Minibinder design against F-box protein CPR30

The target is F-box protein CPR30 from Prunus yedoensis var. nudiflora.

Target sequence: MPCDGYGFSEDSDSIVFLDGALSWLMSKESDDADKYMIVTLDLASEKCREFPIPVDRINIDISSLDWEVLGDYLCISVNCFGSRSEAWIMKEYGVTESWSLLYSIDLGPRYDSCKPLVFSKNGKMVLLKMECNDADRFFWV

Starting binder sequence: PPPVIKKKKLGEVPGVFFGSIQTDDPNYSAVNVEHFKENGEDKVEVYVKDGENVYEFTVDLDKAEEQVEKVSELSDDIKDQILELVELNKEFLQ

The two are predicted to dock like this:
Amino acid sequence: MPCDGYGFSEDSDSIVFLDGALSWLMSKESDDADKYMIVTLDLASEKCREFPIPVDRINIDISSLDWEVLGDYLCISVNCFGSRSEAWIMKEYGVTESWSLLYSIDLGPRYDSCKPLVFSKNGKMVLLKMECNDADRFFWV
Amino acid sequence: PPPVIKKKKLGEVPGVFFGSIQTDDPNYSAVNVEHFKENGEDKVEVYVKDGENVYEFTVDLDKAEEQVEKVSELSDDIKDQILELVELNKEFLQ
């Protein structure tokens, strides 16, 4: 299937390699500039596939996105206007129904941004890196 | 000397530190910690909700056990929870 007609998102550093495939975020070139898709290229078959991001765009105005691997999972994390931050992981690679919300938090006025770094050894908590006054702060959720 | 403890109202602590608690009891207990550096030294800001009481204080990462032990406002169970989170932060930094 063609990947033509999609513009890259602003951040080309978002290209991820996992399970024999490359994946990245793309914005759809349409009247809706907020429309994002995840595109995968399976290197063995050379097939492209696309699926929507898991973030609910109706109630969320995204200010930044990050696309990365967290532990063994594909992860999308977003910071939103109005100080909300969310992250989602894909529990089963390539299975759209397997997206699971990792956290959805209100940063308040204190923090500028948030991103997940690593799972705890038992997998029950995730370490967050928060930016505050040009300094990094770290806490577990 | 014991850490300087600040008594707070719940709205004065960022909601992210207690936001995942699911309970019908408004007098629940919860703790969280936040690691940061100040002038190159590792510090931990501690947040505690113990029933109606909300506390905030700072400890040194490398002296947390002795400093937390000196906070008489906290129960032993709460002190243990704080130190467990501090240990997780130490594992990440190593």

Every structure and effect reported here is a computer prediction, not a measurement.

Modeling suggests that with V54E/N89L the binder loses affinity for the target. Binder Val54, on strand 4, has no steady target contact to begin with, while Asn89, on helix 3, grazes the target's Phe138 and Trp140. The variant cannot be placed with confidence, so contacts do not explain the loss. The starting design remains the current lead.

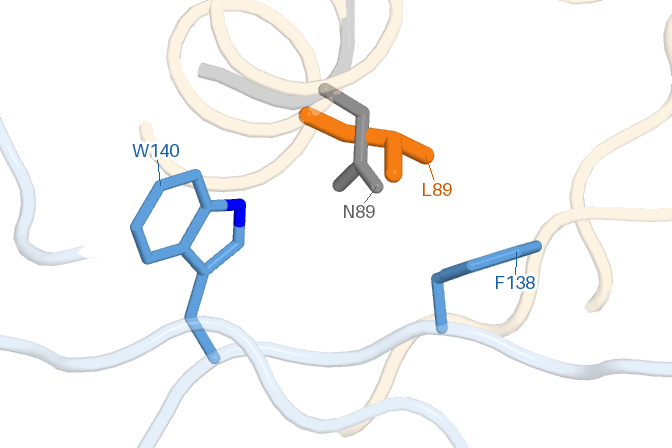
N89L near target Phe138 and Trp140, with the variant laid onto the earlier pose, the old side chain gray, the new one orange and target residues blue. These views use one predicted model apiece and draw its polar contacts as dashes; the text counts only contacts that most of the models share.

Between the current lead and G15P/E34F, the better predicted binder is the variant. On binder strand 2, Glu34 forms salt bridges with target Arg110 and Arg137 and a hydrogen bond with Tyr111. Phe34 instead packs against target Met130, Arg137 and Phe139, and binder Glu45 picks up a salt bridge to Arg137. The ring plausibly covers a nonpolar patch while another acid serves the arginine. Pro15, in a binder loop, only brushes target Asp106, though it may contribute by stiffening the backbone. Both replacements are carried forward.

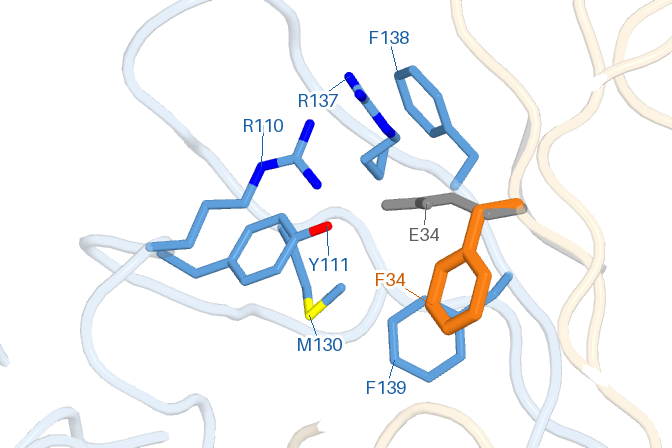
E34F with target Arg110, Tyr111, Met130, Arg137, Phe138 and Phe139.

In the presence of F36L/N89H, predicted binding appears greatly enhanced. Binder Leu36, on strand 2, rests against target Ala135 and Arg137 just as phenylalanine does. The clearer change is at binder position 89, where the glancing asparagine gives way to a histidine that packs against target Leu127 and Trp140 and hydrogen bonds to the latter. A small polar ring may suit this spot by offering both kinds of contact, although neither replacement is tested alone. The variant becomes the current lead.

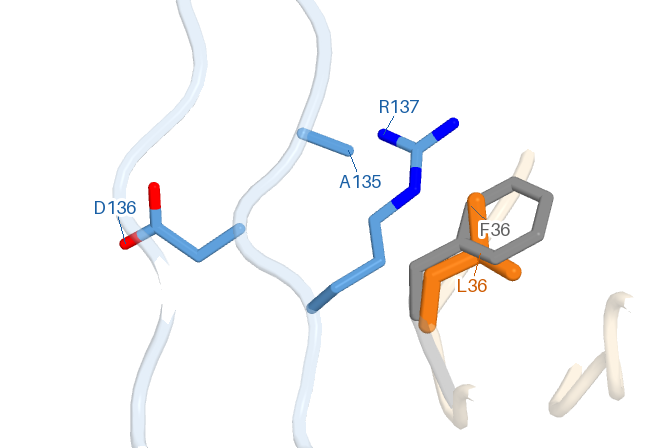
F36L with target Ala135, Asp136 and Arg137.

F18K/H35F/Q81E makes computed binding stronger. Binder position 35 keeps its backbone hydrogen bond to target Phe138, as in paired strands, and the new phenylalanine adds packing against Phe138 and Trp140. This aromatic contact is the likeliest source of the gain, even as binder His89 gives up its packing on Trp140. Binder positions 18 and 81, on helices 1 and 3, have no steady target contact before or after. All three replacements join the current lead.

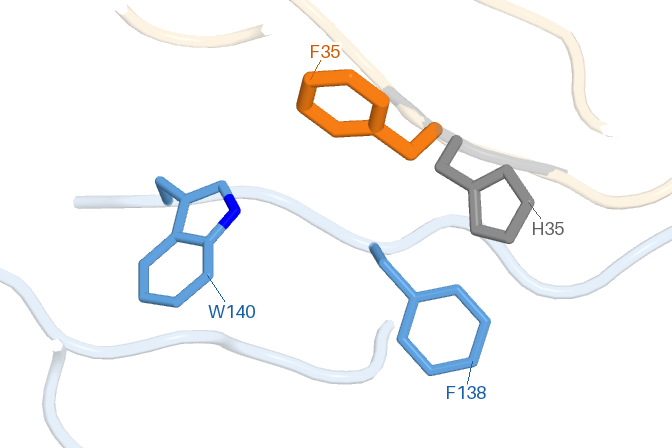
H35F with target Phe138 and Trp140.

With V33Y/F34Y, modeling suggests that the binder loses much of its affinity. Binder Tyr33 only grazes target Trp140, and Tyr34 gives up the phenylalanine's packing against target Tyr111, Met130, Arg137 and Phe139. The pose shifts, and binder Glu45 and Tyr47 lose hold of target Arg110. Either the added hydroxyl at 34 or the extra bulk at 33 could be responsible. The current lead stays.

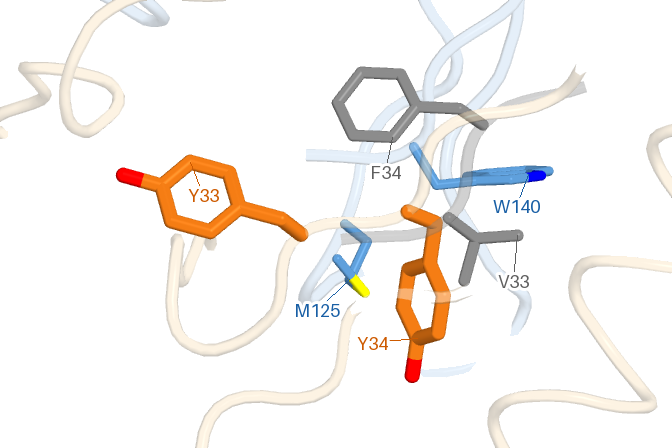
V33Y/F34Y with target Met125 and Trp140, the old binder laid onto the new pose.

Of the current lead and V16I/V33D/F34L, the current lead is by far the better predicted binder. The variant docks differently. Binder Ile16 lies on target Met130, whereas the valine lies on Leu107 and Tyr111. Binder Asp33 has no steady contact, and Leu34 merely skims target Met125, Trp140 and Val141. Leucine may be a poor substitute for a flat ring, but the other replacements cloud that inference.

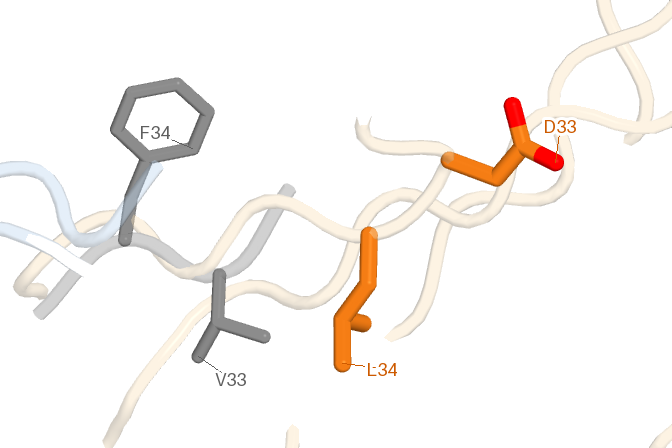
V33D/F34L, with the old binder laid onto the new pose and no target residue close enough to draw.

When E45D/L88A is present, modeled binding appears diminished. Both replacements shorten a side chain. On binder strand 3, Glu45 pairs with target Arg110 and Arg137, but Asp45 reaches only Arg137. On helix 3, Ala88 barely meets target Met125 and Trp140, against which the leucine packs. The pose shifts and binder Tyr47 loses its hydrogen bond to Arg110. Reach probably matters at one or both positions, and neither replacement is kept.

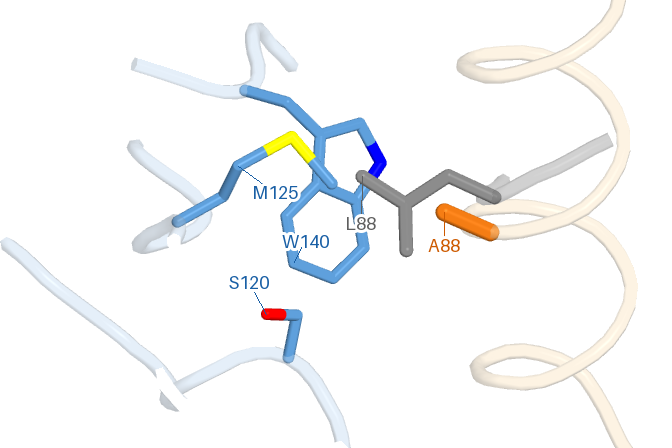
L88A with target Ser120, Met125 and Trp140.

P15T/V33I/F34D makes predicted binding much weaker. Binder Thr15 and Ile33 touch the target only lightly, like the residues they replace. Asp34 hydrogen bonds to target Tyr111 and pairs with Arg137, recalling the starting glutamate, but the packing on Met130 and Phe139 is gone and the pose shifts. Polar contacts here seem not to make up for the ring. The current lead is unchanged.

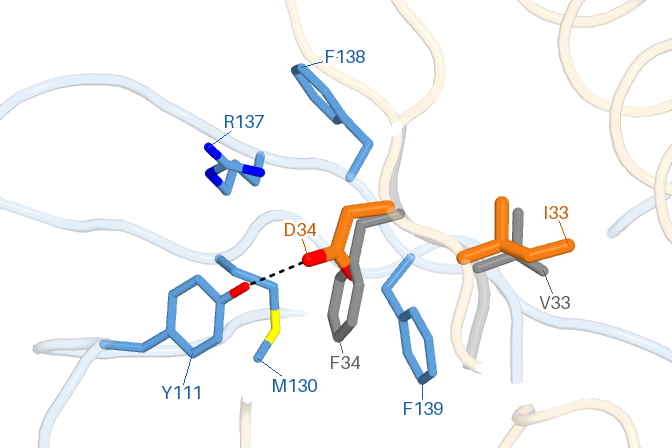
V33I/F34D with target Tyr111, Met130, Arg137, Phe138 and Phe139.

Modeling suggests that with P14Q/F35Y the binder retains about the same affinity. Binder position 14 stays in light contact with the target loop around Arg110. Tyr35 preserves the backbone hydrogen bond and the packing on target Phe138, though not the packing on Trp140, which binder His89 regains. A hydroxyl on this ring appears tolerable, but without a gain the current lead stays.

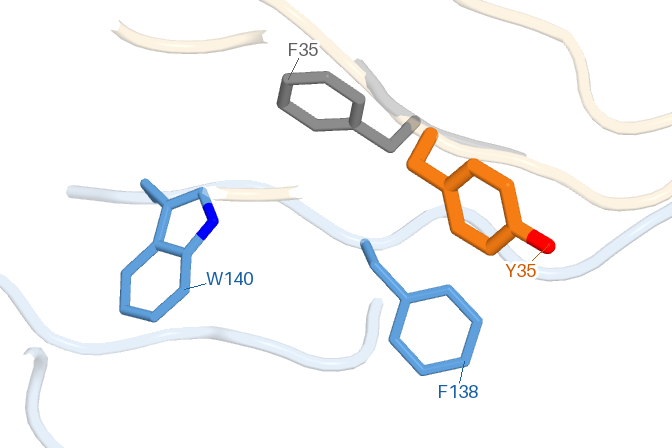
F35Y with target Phe138 and Trp140.

Comparing K37R/L85F/F92H with the current lead, the predictions strongly favor the current lead. There, binder Lys37 only brushes target Ala135, while on helix 3 Leu85 packs against target Met125 and Phe92 against Val118, Leu127 and Trp140. The variant has no reliable pose, so its contacts are unknown. A bulkier residue at 85 or a smaller, more polar one at 92 might spoil the fit to this hydrophobic surface.

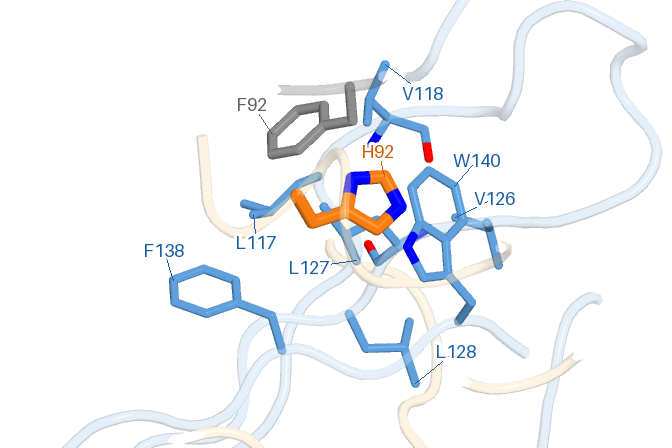
F92H with target Leu117, Val118, Val126, Leu127, Leu128, Phe138 and Trp140, the variant laid onto the earlier pose.

With F35Y/L88K in place, predicted binding appears sharply diminished, and no dependable pose emerges. Because Tyr35 is tolerated alongside P14Q, suspicion falls on binder Lys88. It would bring a charge to the spot where leucine packs against target Met125 and Trp140, and burying an unpaired charge is generally costly. The variant is set aside.

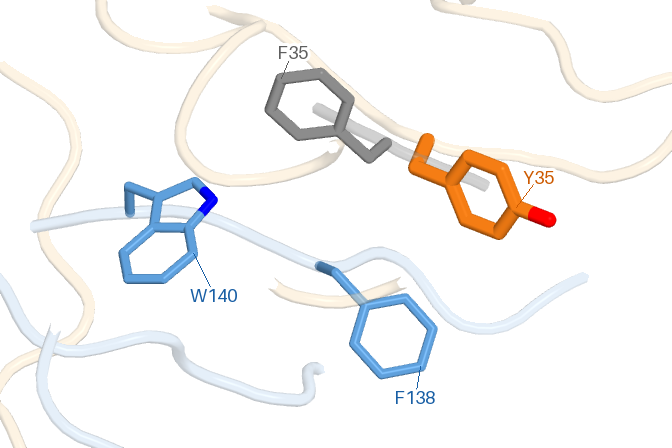
F35Y with target Phe138 and Trp140, the variant laid onto the earlier pose.

P15H/H89L makes modeled binding far weaker. In the current lead, binder Pro15 grazes target Asp106, Leu107 and Gly108, and His89 packs against target Leu127 and hydrogen bonds to Trp140. Leucine cannot form that bond. As with the earlier Leu89 variant, the model finds no convincing placement, which suggests that hydrophobicity alone is not enough at 89, though losing the proline may also matter. The current lead stays.

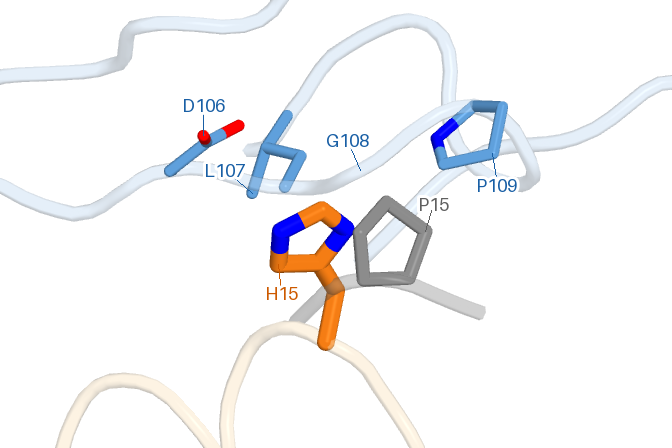
P15H with target Asp106, Leu107, Gly108 and Pro109.

For V16I/F34D, modeling suggests a large loss of affinity. Binder Asp34 holds only a salt bridge to target Arg137, and Ile16 moves from the valine's site on target Leu107 and Tyr111 to Met130 and Phe139, which Phe34 otherwise covers. In the shifted pose, binder Glu45 and Tyr47 lose target Arg110, and His89 leaves Leu127. The ring at 34 may therefore help position the rest of the interface. Neither replacement is kept.

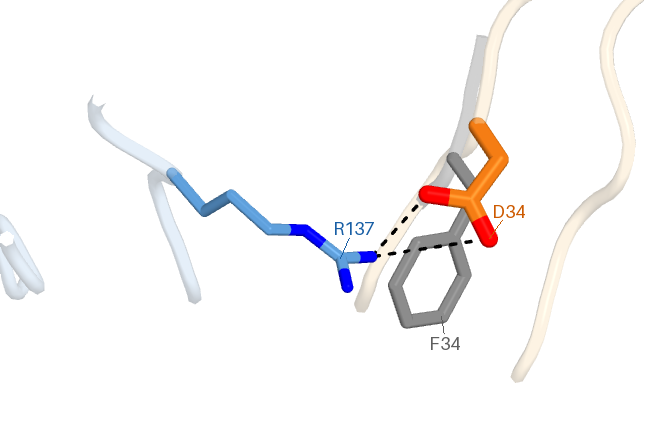
F34D with target Arg137, the old binder laid onto the new pose.

Of the current lead and F35H/H89E, the much better computed binder is the current lead. The variant adopts a different pose, in which binder His35 has no steady contact, not even the backbone bond to target Phe138. Binder Glu89 leaves target Leu127 and Trp140 for a salt bridge with Arg137. Since earlier leads keep the backbone bond with His35, the acid at 89 is the likelier cause of the move.

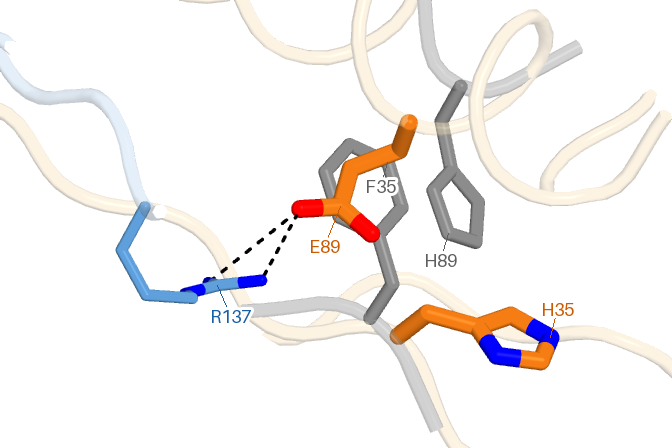
F35H/H89E with target Arg137, the old binder laid onto the new pose.

In the presence of K37S/F92Y, predicted binding appears essentially unaffected. Binder Ser37 skims target Ala135 as the lysine does, and Tyr92 reproduces the phenylalanine's packing against target Val118, Leu127 and Trp140. This site seems to accept either six-membered ring. The current lead is retained.

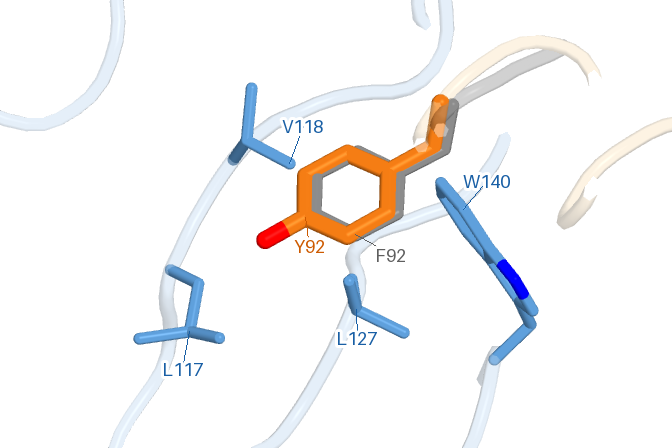
F92Y with target Leu117, Val118, Leu127 and Trp140.

V16H/G19H makes little difference to computed binding. Neither histidine, both on binder helix 1, has a steady target contact, so the packing of Val16 against target Leu107 and Tyr111 is lost at no evident cost. That contact appears dispensable, and the current lead stays.

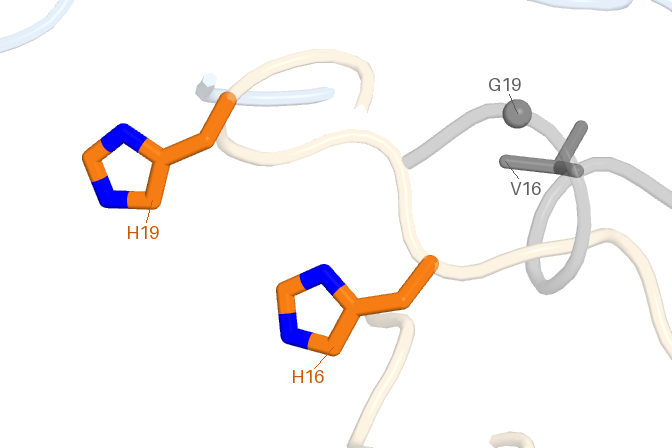
V16H/G19H, with the old binder laid onto the new pose and no target residue close enough to draw.

Modeling suggests that with F34D/F35H/L36F the binder loses a great deal of affinity. Binder Asp34 pairs with target Arg137, but His35 and Phe36 have no steady contact, and Glu45 and Tyr47 lose their bonds to the target arginines. The shifted pose brings new contacts, including binder Asp24 with target Lys91, which evidently do not compensate. His35 and Phe36 both occur in earlier leads, so Asp34 is the main suspect. The variant is not kept.

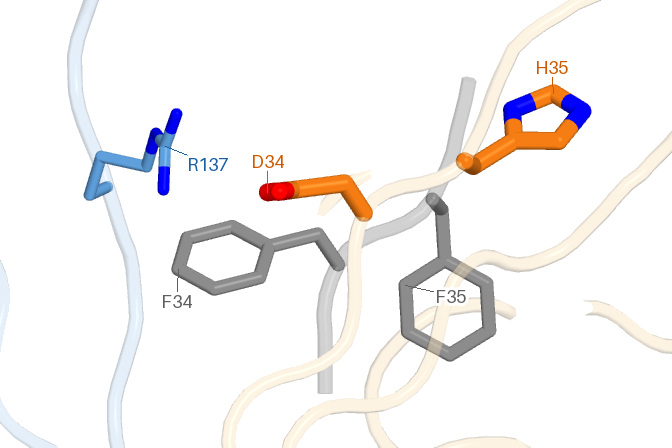
F34D/F35H with target Arg137, the old binder laid onto the new pose.

The best design overall carries G15P/F18K/E34F/H35F/F36L/Q81E/N89H. It is predicted to bind far better than the starting design, with a confidently modeled interface.

Final binder sequence: PPPVIKKKKLGEVPPVFKGSIQTDDPNYSAVNVFFLKENGEDKVEVYVKDGENVYEFTVDLDKAEEQVEKVSELSDDIKDEILELVELHKEFLQ

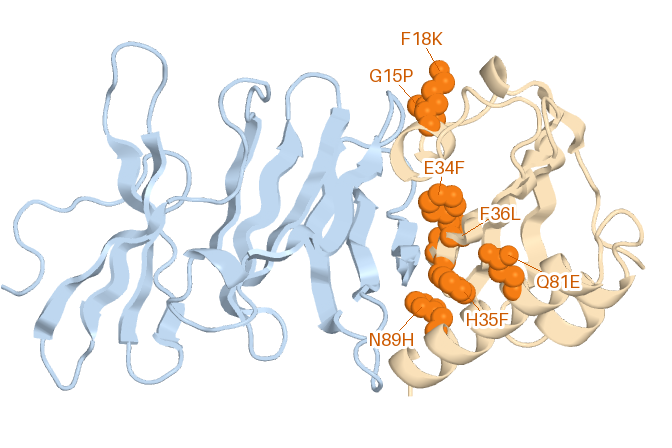
The whole final complex, with the target pale blue, the binder pale orange and the side chains that differ from the start as orange spheres.

For this target, the predictions favor a binder strand that hydrogen bonds to the backbone of target Phe138 and sets aromatic rings beside it. Binder position 34 does best as phenylalanine, covering target Tyr111, Met130, Arg137 and Phe139, and position 35 suits phenylalanine or tyrosine against Phe138. Binder Leu36 rests on target Arg137, while the long acid Glu45 pairs with Arg110 and Arg137, and Tyr47 hydrogen bonds to Arg110.

On binder helix 3, the predictions favor leucines at 85 and 88 against target Met125, histidine at 89 for packing on Leu127 and hydrogen bonding to Trp140, and phenylalanine or tyrosine at 92 against Val118, Leu127 and Trp140. Binder positions 14, 16, 19 and 37 show some latitude. The choices to avoid, each tested only alongside other replacements, are aspartate, leucine or tyrosine at 34, a shorter acid at 45, alanine or lysine at 88, leucine or glutamate at 89, and phenylalanine at 85 combined with histidine at 92.